# An antibody Fv interface with Arabidopsis cryptochrome-1

Target, the photolyase/cryptochrome alpha/beta domain of Arabidopsis thaliana cryptochrome-1: GCSIVWFRRDLRVEDNPALAAAVRAGPVIALFVWAPEEEGHYHPGRVSRWWLKNSLAQLDSSLRSLGTCLITKRSTDSVASLLDVVKSTGASQIFFNHLYDPLSLVRDHRAKDVLTAQGIAVRSFNADLL

Starting Fv: VH: QVQLQESGPGLVKPSETLSLTCTVSGFSHENDRFHWVRQAPGKGLEWLGVIDLEGDPSYNTPFTSRLTISVDTSKNQFSLKLSSVTAADTAVYYCARQRLHSIDHWGQGTLVTVSS VL: EIVLTQSPDFQSVTPKEKVTITCRASQSILDTLHWYQQKPDQSPKLLIKHADTLESGIPSRFSGSGSGTDFTLTINSLEAEDAATYYCQQQYTRRSTFGQGTKLEIK

The two are predicted to dock like this:
């Protein structure tokens, strides 16, 4: 089966342990979920959104040169979006680089619980070590 | 094409251990999960527990002290042991396979009667 | 524990009628709800997965809808062979649960 690479803040193809591991495992579905409501009291301003759009475009271009592309989704619930992509693609694995802030830890823990209940392998990586 | 077949004694005495085995044909993806579900006569389905191929089980809360589910991948089998049984444990026991999200295949079920 | 409550418990129905069975979860389970049919003396059979996706080989008169806490199974034109007990099941966490069941009988 194929694997999802869940991009969050690591919008790059170079020095990306989750992407590297996923490519070694087989076909890759690259996914970014835009869920600003999950950021708690913080909402990005116009300048931050502009830089995000540019970063996503560059990531998409880099992914296309590797034979895939970036799928982007707008959502209020990142875990629900992951389930939707699993449903439509049949992916059996998800890869992401670990985040350390409290909101991300809670979201990622929930994602692991829900996805493993579906029989999906969840693998996280320490991006600081590469 | 997967087939699941339950086997074990149909009669178990009160206070003893109910022991069942499910043999799975045509095995298996790493992501498969295997369930035990029971149904008392005239009653609904009651989920008992699940196990993955790494041998990591999860149990329905009322059964955590009495239930053990295990897997033997070399024999394509998983099993159930339920200790200290009473008449309330009389039921048809089903084994079932989950492949991504849902249980898609069920065994035919085996009736286990708890009686002296 | 995630409790699934089905409605109705029992319904006597006429062939060709549209039948609706509901399942309510005690907390949001997203779309991780599945529907099963069980005929007398048979094993359950998967009908609908992910709330709305029809399993291969199941007639198109069956459909499902819902997400979050409220889910519906619909049989658009009931056939005599659809007399059975129907169960919803959640797989949101590894500790799954079933609804209590809805028995349909033909008048």
């Amino acid at each position: 089966g194929c694997s999802i690479v869940w991009f969050r803040r690591d919008l790059r193809v170079e020095d990306n342990p989750a992407l590297a591991a996923a490519v070694r495992a087989g076909p890759v579905i690259a996914l970014f979920v835009w869920a600003p409501e999950e950021e708690g009291h913080y909402h990005p301003g116009r300048v931050s959104r502009w830089w995000l759009k540019n970063s996503l475009a560059q990531l998409d271009s880099s992914l296309r040169s590797l034979g895939t592309c970036l799928i982007t989704k707008r959502s209020t619930d990142s875990v629900a979006s992951l389930l939707d992509v699993v449903k439509s693609t049949g992916a059996s694995q998800i890869f992401f680089n670990h985040l350390y802030d409290p909101l991300s830890l809670v979201r990622d823990h929930r994602a692991k619980d829900v996805l493993t209940a579906q029989g999906i392998a969840v693998r996280s990586f320490n991006a600081d070590l590469l | 094409q997967v087939q699941l077949q339950e086997s074990g004694p149909g009669l178990v005495k009160p206070s003893e251990t109910l022991s069942l085995t499910c043999t799975v044909s045509g095995f298996s993806h790493e992501n498969d999960r295997f369930h035990w579900v029971r149904q008392a006569p005239g009653k609904g389905l009651e989920w008992l527990g699940v196990i993955d191929l790494e041998g990591d089980p999860s149990y329905n809360t009322p059964f955590t002290s009495r239930l053990t589910i295990s897997v033997d991948t070399s024999k394509n089998q998983f099993s159930l042991k339920l200790s200290s049984v009473t008449a309330a444990d009389t039921a048809v026991y089903y084994c079932a396979r989950q492949r991504l999200h849902s249980i898609d295949h069920w065994g035919q079920g085996t009736l286990v009667t708890v009686s002296s | 524990e995630i409790v699934l409550t089905q409605s109705p418990d029992f319904q006597s129905v006429t062939p060709k009628e549209k039948v609706t069975i509901t399942c309510r979860a005690s907390q949001s389970i997203l779309d991780t709800l599945h529907w099963y049919q069980q005929k007398p003396d048979q094993s359950p059979k998967l009908l609908i997965k992910h709330a709305d996706t029809l399993e291969s080989g199941i007639p198109s008169r069956f459909s499902g809808s819902g997400s979050g806490t409220d889910f519906t199974l619909t049989i658009n034109s009931l056939e005599a062979e659809d007399a059975a007990t129907y169960y919803c099941q959640q797989q949101y966490t590894r500790r799954s649960t079933f609804g209590q069941g809805t028995k349909l009988e033909i008048k």

The site comprises a helical stretch bearing A80, L83, V86 and K87, another running from R110 to Q118, and the adjoining loops around S92 and G119. In the starting design, VH N31, VH R33 and VH Q98 hydrogen-bond to the target backbone, while VH H101 and VL Q91 meet Q118. VL L30 covers A80 and L83, VL D31 and VL D52 pair with K87, and VL Y92 reaches R110 and V114.

Binder residues are marked VH or VL, unmarked residues belong to the target, and numbering is sequential along each chain. All structures and outcomes here come from computational prediction, not from measurement.

## The A117–Q118 helix end and its flanks

If VL Q91N is made, the Fv is predicted to bind better than the starting design. The glutamine bonds to Q118 only through its backbone. Asparagine keeps that bond and adds side-chain hydrogen bonds to Q118 and the backbone of A117, suggesting that the shorter amide is well placed here. VL T32 also settles against Q118, and VH E30 gains a salt bridge to R123. The mutation is carried forward.

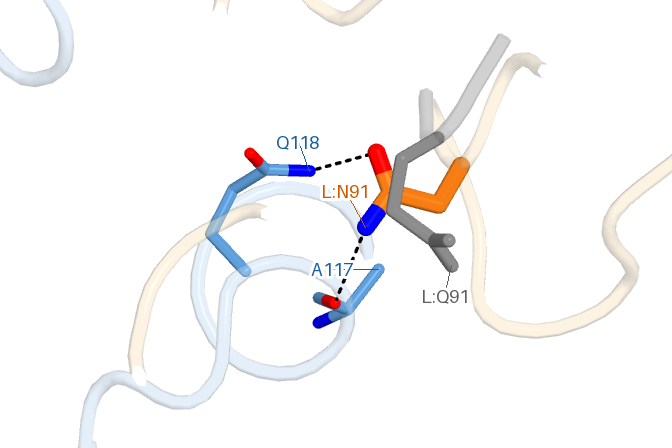
VL Q91N beside A117 and Q118, with the old side chain in gray, the new one in orange and target residues in blue. The close-ups each come from a single predicted structure, whose polar contacts are dashed; a bond that most other predictions lack is treated as absent in the text.

Consider VH E30R/Q98I, which greatly worsens predicted binding relative to the best design so far. Arginine gives up the salt bridge to R123 and only grazes Q93. Isoleucine, having no polar side-chain group, loses the hydrogen bond to the A117 backbone, and the bonding of VH H101 to Q118 is rearranged. This variant cannot apportion the loss between its mutations.

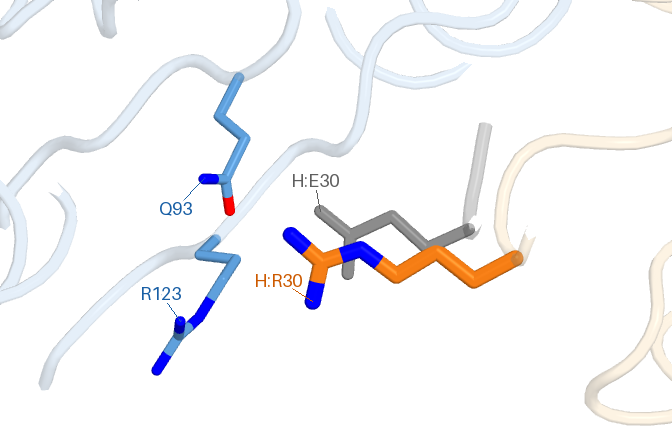
VH E30R with target residues Q93 and R123.

Adding VH L100F/VL T32L should make binding weaker. Phenylalanine turns a glancing contact into packing against S92 and a main-chain hydrogen bond with G119, while the new VL leucine reaches L83 as well as Q118. These gains may be outweighed by losses elsewhere: the R123 salt bridge, the side-chain bond from VH H101 to Q118, and the contact of VL L30 with L83.

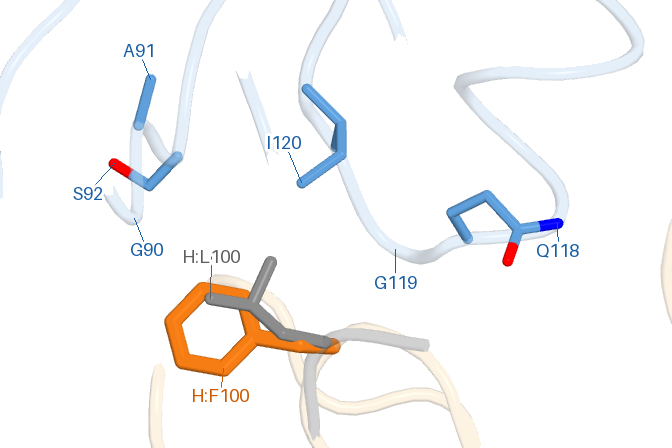
VH L100F among target residues G90 to S92 and Q118 to I120.

With VH H101N/VL Y92D, the Fv is predicted to bind far worse. The histidine hydrogen-bonds to Q118, and the tyrosine bonds to R110 while resting on V114. Their replacement leaves no reliable placement of the Fv, so new contacts cannot be read. Exchanging a ring for a small charged group beside the nonpolar V114 is one plausible cost.

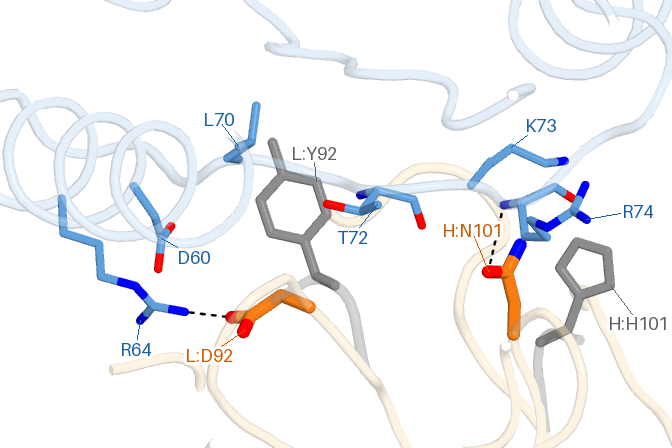
VH H101N/VL Y92D, with the old binder overlaid on the new pose near D60, R64, L70 and T72 to R74.

VL N91Q/Y92F also lowers predicted binding sharply. Restoring glutamine removes the asparagine's side-chain bonds to A117 and Q118. Phenylalanine still lies against V114 but lacks the hydroxyl that bonds to R110. Both changes thus strip polar contacts from CDR-L3, and their separate costs are unresolved.

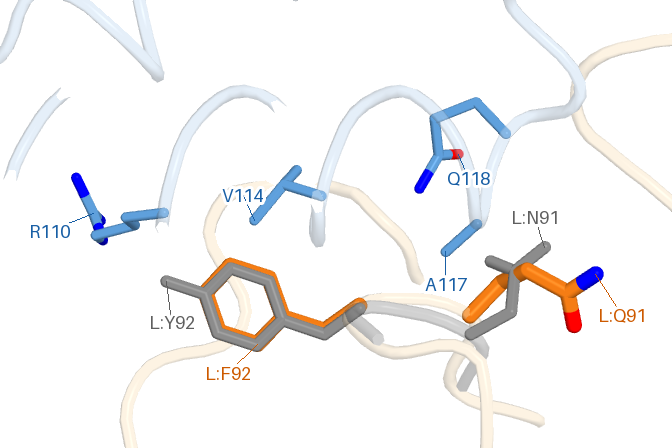
VL N91Q/Y92F with target residues R110, V114, A117 and Q118.

## The L83–K87 face, the S92 edge and their neighbors

Adding VL L30F should make little difference to binding. Phenylalanine covers A80 and L83 as leucine does, and extra packing elsewhere, including VL T32 against L83, brings no clear benefit. This patch appears to accept either an aliphatic or an aromatic side chain. Leucine is retained.

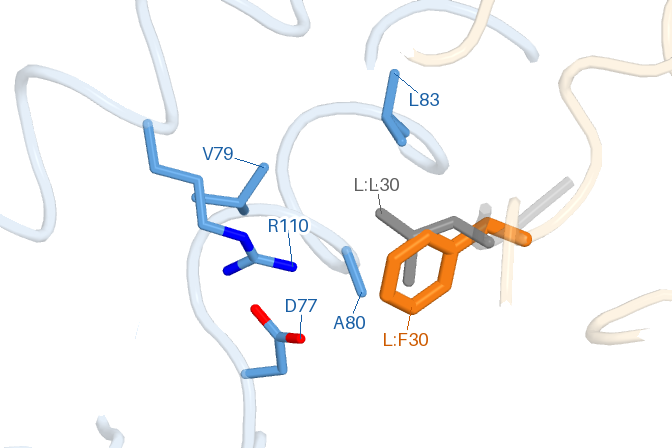
VL L30F near target residues V79, A80 and L83.

If VH N31S/H101S is made, the Fv is expected to bind worse. VH N31 hydrogen-bonds to the backbones of S92 and G119, whereas the shorter serine merely brushes G119. VH S101 keeps the main-chain bond with Q118 and lies against it, but loses the side-chain bond. Serine may lack the necessary reach at either position or both.

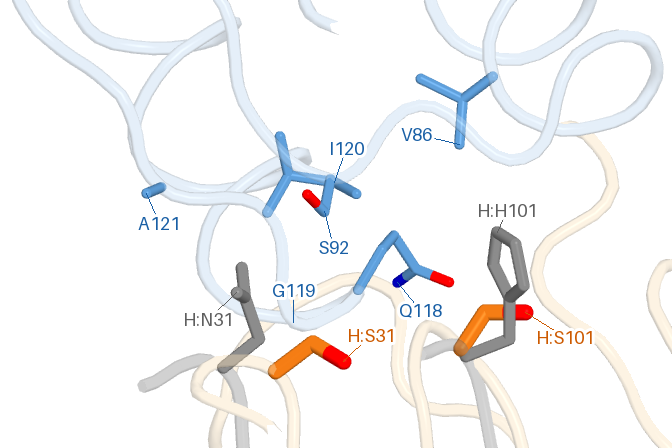
VH N31S/H101S with target residues V86, S92 and Q118 to A121.

Consider VL T32Q, which leaves modelled binding far weaker. Threonine simply rests against Q118, and glutamine adds both a hydrogen bond to it and contact with L83. However, VL L30 loses L83, and the salt bridges from VL D52 to K87 and VH E30 to R123 disappear. A long polar side chain may be costly to bury beside L83, although the contacts do not fully explain so large a drop.

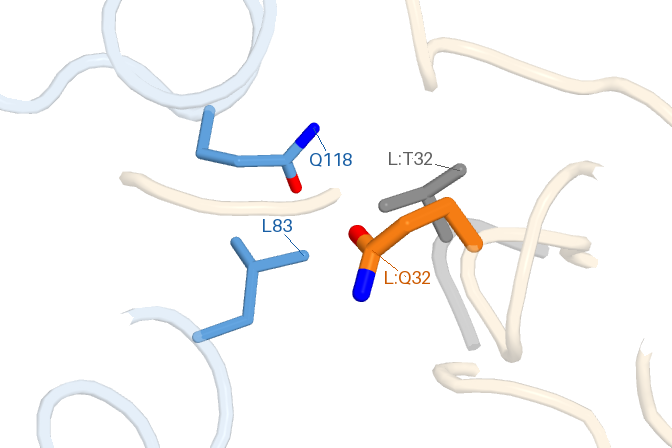
VL T32Q beside target residues L83 and Q118.

Introducing VH E30P should leave binding about the same. Proline forfeits the salt bridge to R123 and makes no lasting contact of its own. That ion pair therefore seems to contribute little, as is common when charges can be solvated by water instead, and its loss is a weak explanation for the earlier declines. Glutamate stays.

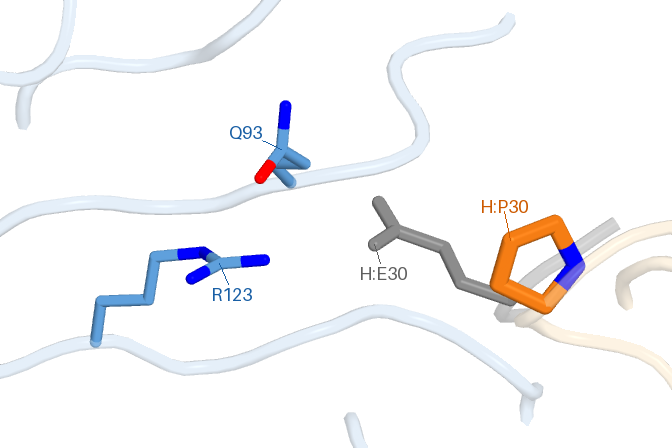
VH E30P with target residues Q93 and R123.

If VH H101N/VL D31Y is made, predicted binding worsens. Asparagine keeps only the main-chain bond with Q118. Tyrosine removes a negative charge near D84, lies along L83 and K87, and bonds to the L83 backbone, but it sacrifices the aspartate's salt bridge to K87. VL H50 also loses its packing against that lysine. The new contacts apparently do not repay the lost ones.

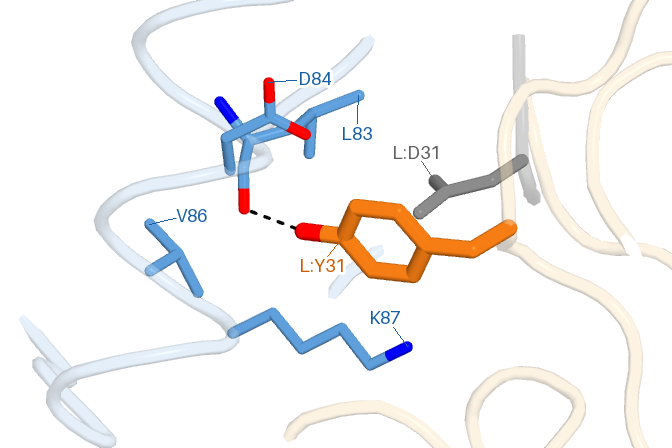
VL D31Y with target residues L83, D84, V86 and K87.

## CDR-H3 and the light chain around Q118

Consider VH H101Y/VL T32L, which leaves predicted binding essentially unchanged. Tyrosine keeps the main-chain bond with Q118, trades the histidine's side-chain bond for packing, and hydrogen-bonds to the K87 backbone. Leucine extends the threonine's contact from Q118 to L83. Meanwhile VL L30 leaves L83 and VH N31 loses its bond to G119, so gains and losses may cancel. The pair is not adopted.

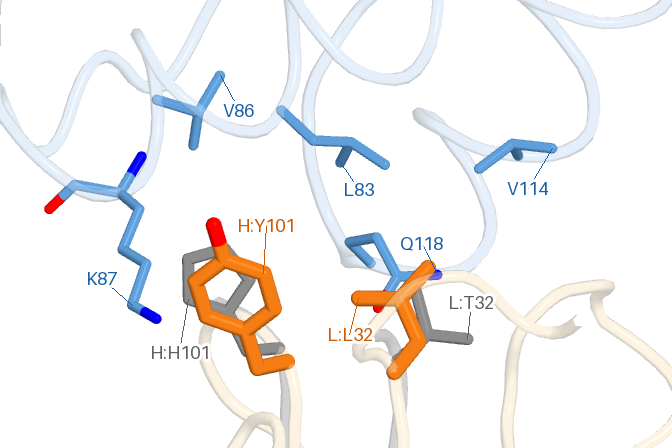
VH H101Y/VL T32L among target residues L83, V86, K87, V114 and Q118.

Adding VH L53Q/VL N91Q should likewise make binding little different. Neither residue at VH 53 engages the target steadily. The VL glutamine loses the side-chain bond to Q118 but, unlike in the starting design, reaches the A117 backbone. This may explain why the reversion is tolerated here, and it suggests that asparagine's advantage depends on context. The best design so far is unchanged.

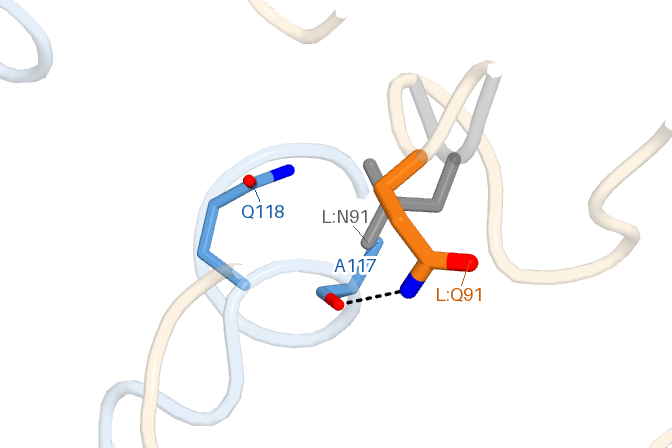
VL N91Q beside target residues A117 and Q118.

If VH Q98E is made, the Fv is predicted to bind far worse. Glutamine hydrogen-bonds to the A117 backbone, whereas the glutamate variant has no dependable binding pose. Glutamate is nearly the same shape, but it is charged and cannot donate a hydrogen bond. The likely difficulty is a carboxylate facing the backbone carbonyls at the end of a helix.

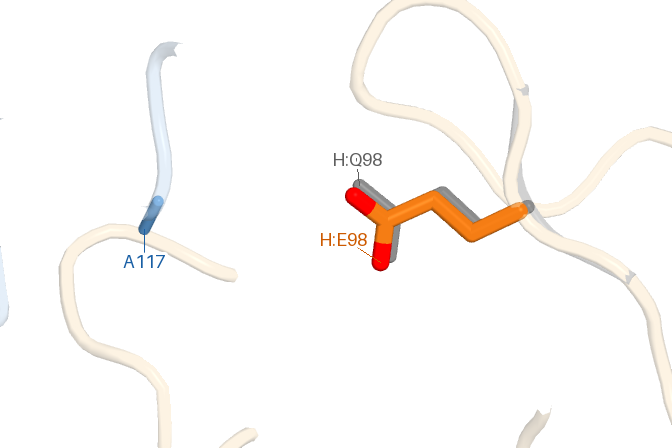
VH Q98E near A117, with the old binder overlaid on the new pose.

Consider VL N91Y, which severely weakens computed binding. Asparagine fits against A117 and Q118 with both side-chain and backbone hydrogen bonds. With tyrosine the complex is too uncertain for contacts to be assigned. A reasonable inference is that the ring is too bulky for a space that accommodates either amide.

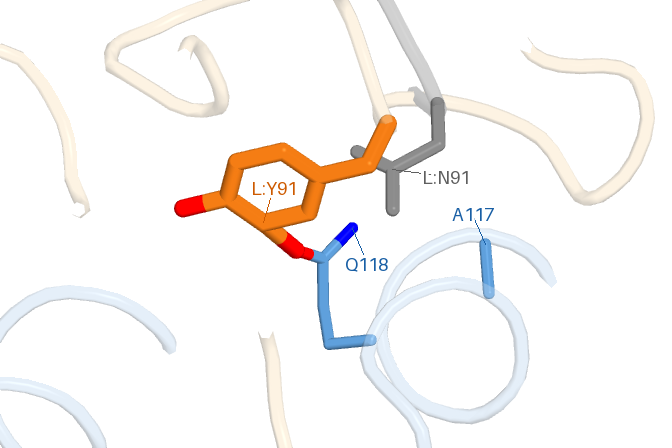
VL N91Y beside target residues A117 and Q118.

Adding VH H101F/VL T32L should make binding tighter. Phenylalanine gives up the histidine's side-chain bond to Q118, preserves the main-chain bond, and nestles among L83, V86, K87 and Q118. Leucine adds L83 to the threonine's contact with Q118. The variant becomes the best design so far, despite losing the VL D52 salt bridge and the VL N91 bond to A117.

It differs from VH H101Y/VL T32L only by a hydroxyl, which suggests that this largely nonpolar surface prefers a plain ring. The leucine's own contribution is not isolated, and both mutations are carried forward.

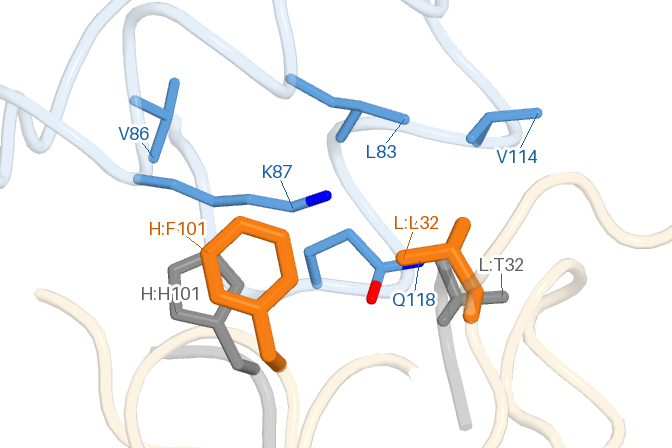
VH H101F/VL T32L among target residues L83, V86, K87, V114 and Q118.

## CDR-H2 and the surface around T116 and A117

If VH P57A is made, the Fv is predicted to bind about equally well. Neither proline nor alanine at this CDR-H2 position makes a persistent target contact, and the only change is that VH N31 no longer lies against S92. The position seems to matter little to recognition, and proline is kept.

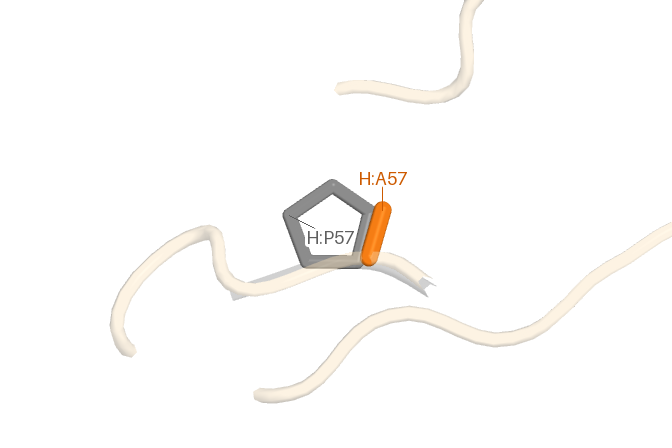
VH P57A, with no target residue near enough to be drawn.

Consider VL R94S, which slightly improves predicted binding. Arginine rests on A117, whereas serine hardly reaches it. VH R33 now contacts A117 and VH L100 contacts V86, although VH N31 loses its bond to G119. Removing a long, charged side chain may let the heavy chain seat a little better. The mutation joins the best design so far.

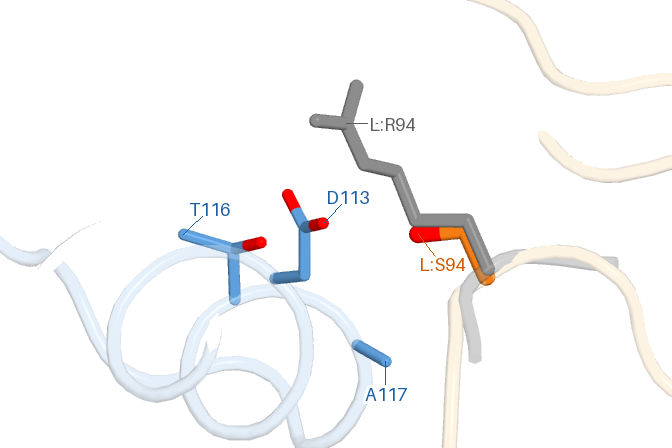
VL R94S near target residues D113, T116 and A117.

Adding VL N91A should make binding weaker. In this background both asparagine and alanine bond to Q118 only through their backbone, so direct contacts do not explain the result. Elsewhere, VH R33 loses its hold on T116 and G119, and VH F101 withdraws from L83. The asparagine may help to position the neighboring loops, and it is retained.

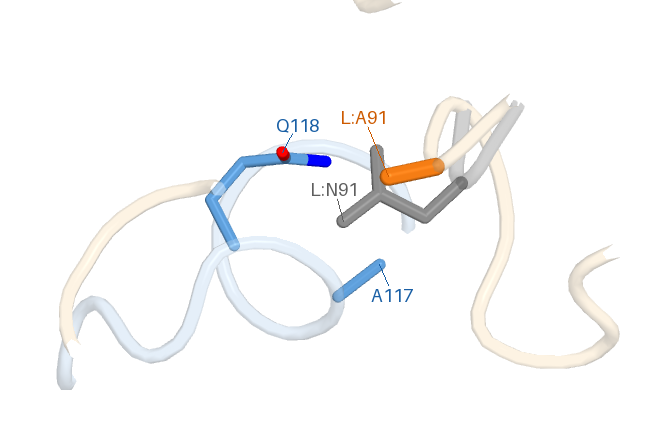
VL N91A beside target residues A117 and Q118.

With VH N31H/VL S94W, the Fv is expected to bind about as well as without. Histidine replaces a bond to the S92 backbone with one to its side chain and lies against S92, Q93 and A121. Tryptophan, reaching much farther than serine, bonds to T116 and covers T116 and A117. VH R33 loses contact with A117 and G119, which may offset these additions. Neither mutation is kept.

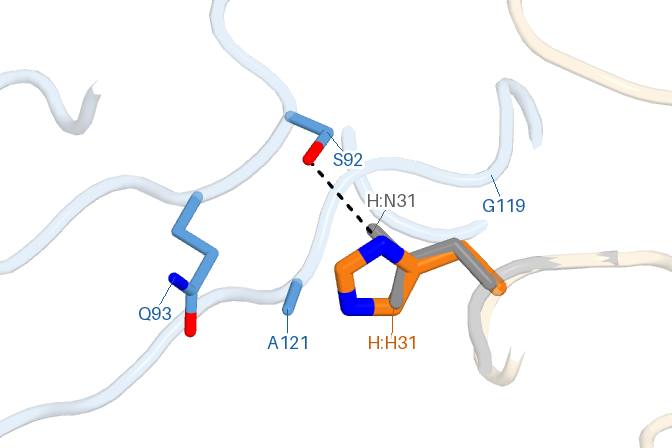
VH N31H with target residues S92, Q93, G119 and A121.

## The interface as a whole

The best design overall combines VH H101F with VL T32L/Q91N/R94S and is predicted to bind far better than the starting Fv.

Final Fv: VH: QVQLQESGPGLVKPSETLSLTCTVSGFSHENDRFHWVRQAPGKGLEWLGVIDLEGDPSYNTPFTSRLTISVDTSKNQFSLKLSSVTAADTAVYYCARQRLFSIDHWGQGTLVTVSS VL: EIVLTQSPDFQSVTPKEKVTITCRASQSILDLLHWYQQKPDQSPKLLIKHADTLESGIPSRFSGSGSGTDFTLTINSLEAEDAATYYCQQNYTSRSTFGQGTKLEIK

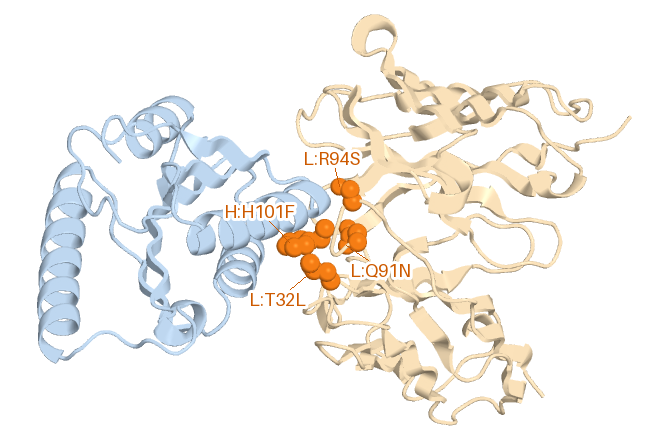
The final complex, with the target in pale blue, the binder in pale orange and side chains that differ from the start as orange spheres.

The predictions favor a binder that meets the T116–Q118 helix end with hydrogen bonds and the adjacent L83–V86 surface with nonpolar side chains. On the polar side, they favor a neutral glutamine at VH 98 for the A117 backbone and a compact amide at VL 91 beside Q118, supported by VH R33 at T116 and VH N31 at S92. On the nonpolar side, they favor phenylalanine at VH 101 together with leucine at VL 32, flanked by VH L100 and a hydrophobic residue at VL 30. VL D31 pairs with K87, and VL Y92 spans R110 and V114. Both seem worth preserving, though the evidence comes only from paired mutations. At VL 94, serine is modestly preferred to arginine.

The predictions disfavor a negative charge at VH 98, glutamine at VL 32, and either a bulky ring or truncation to alanine at VL 91. They are largely indifferent to the single substitutions at VH 30 and VH 57. Extra contacts alone do not ensure tighter predicted binding, particularly when a new side chain gains them at its neighbors' expense.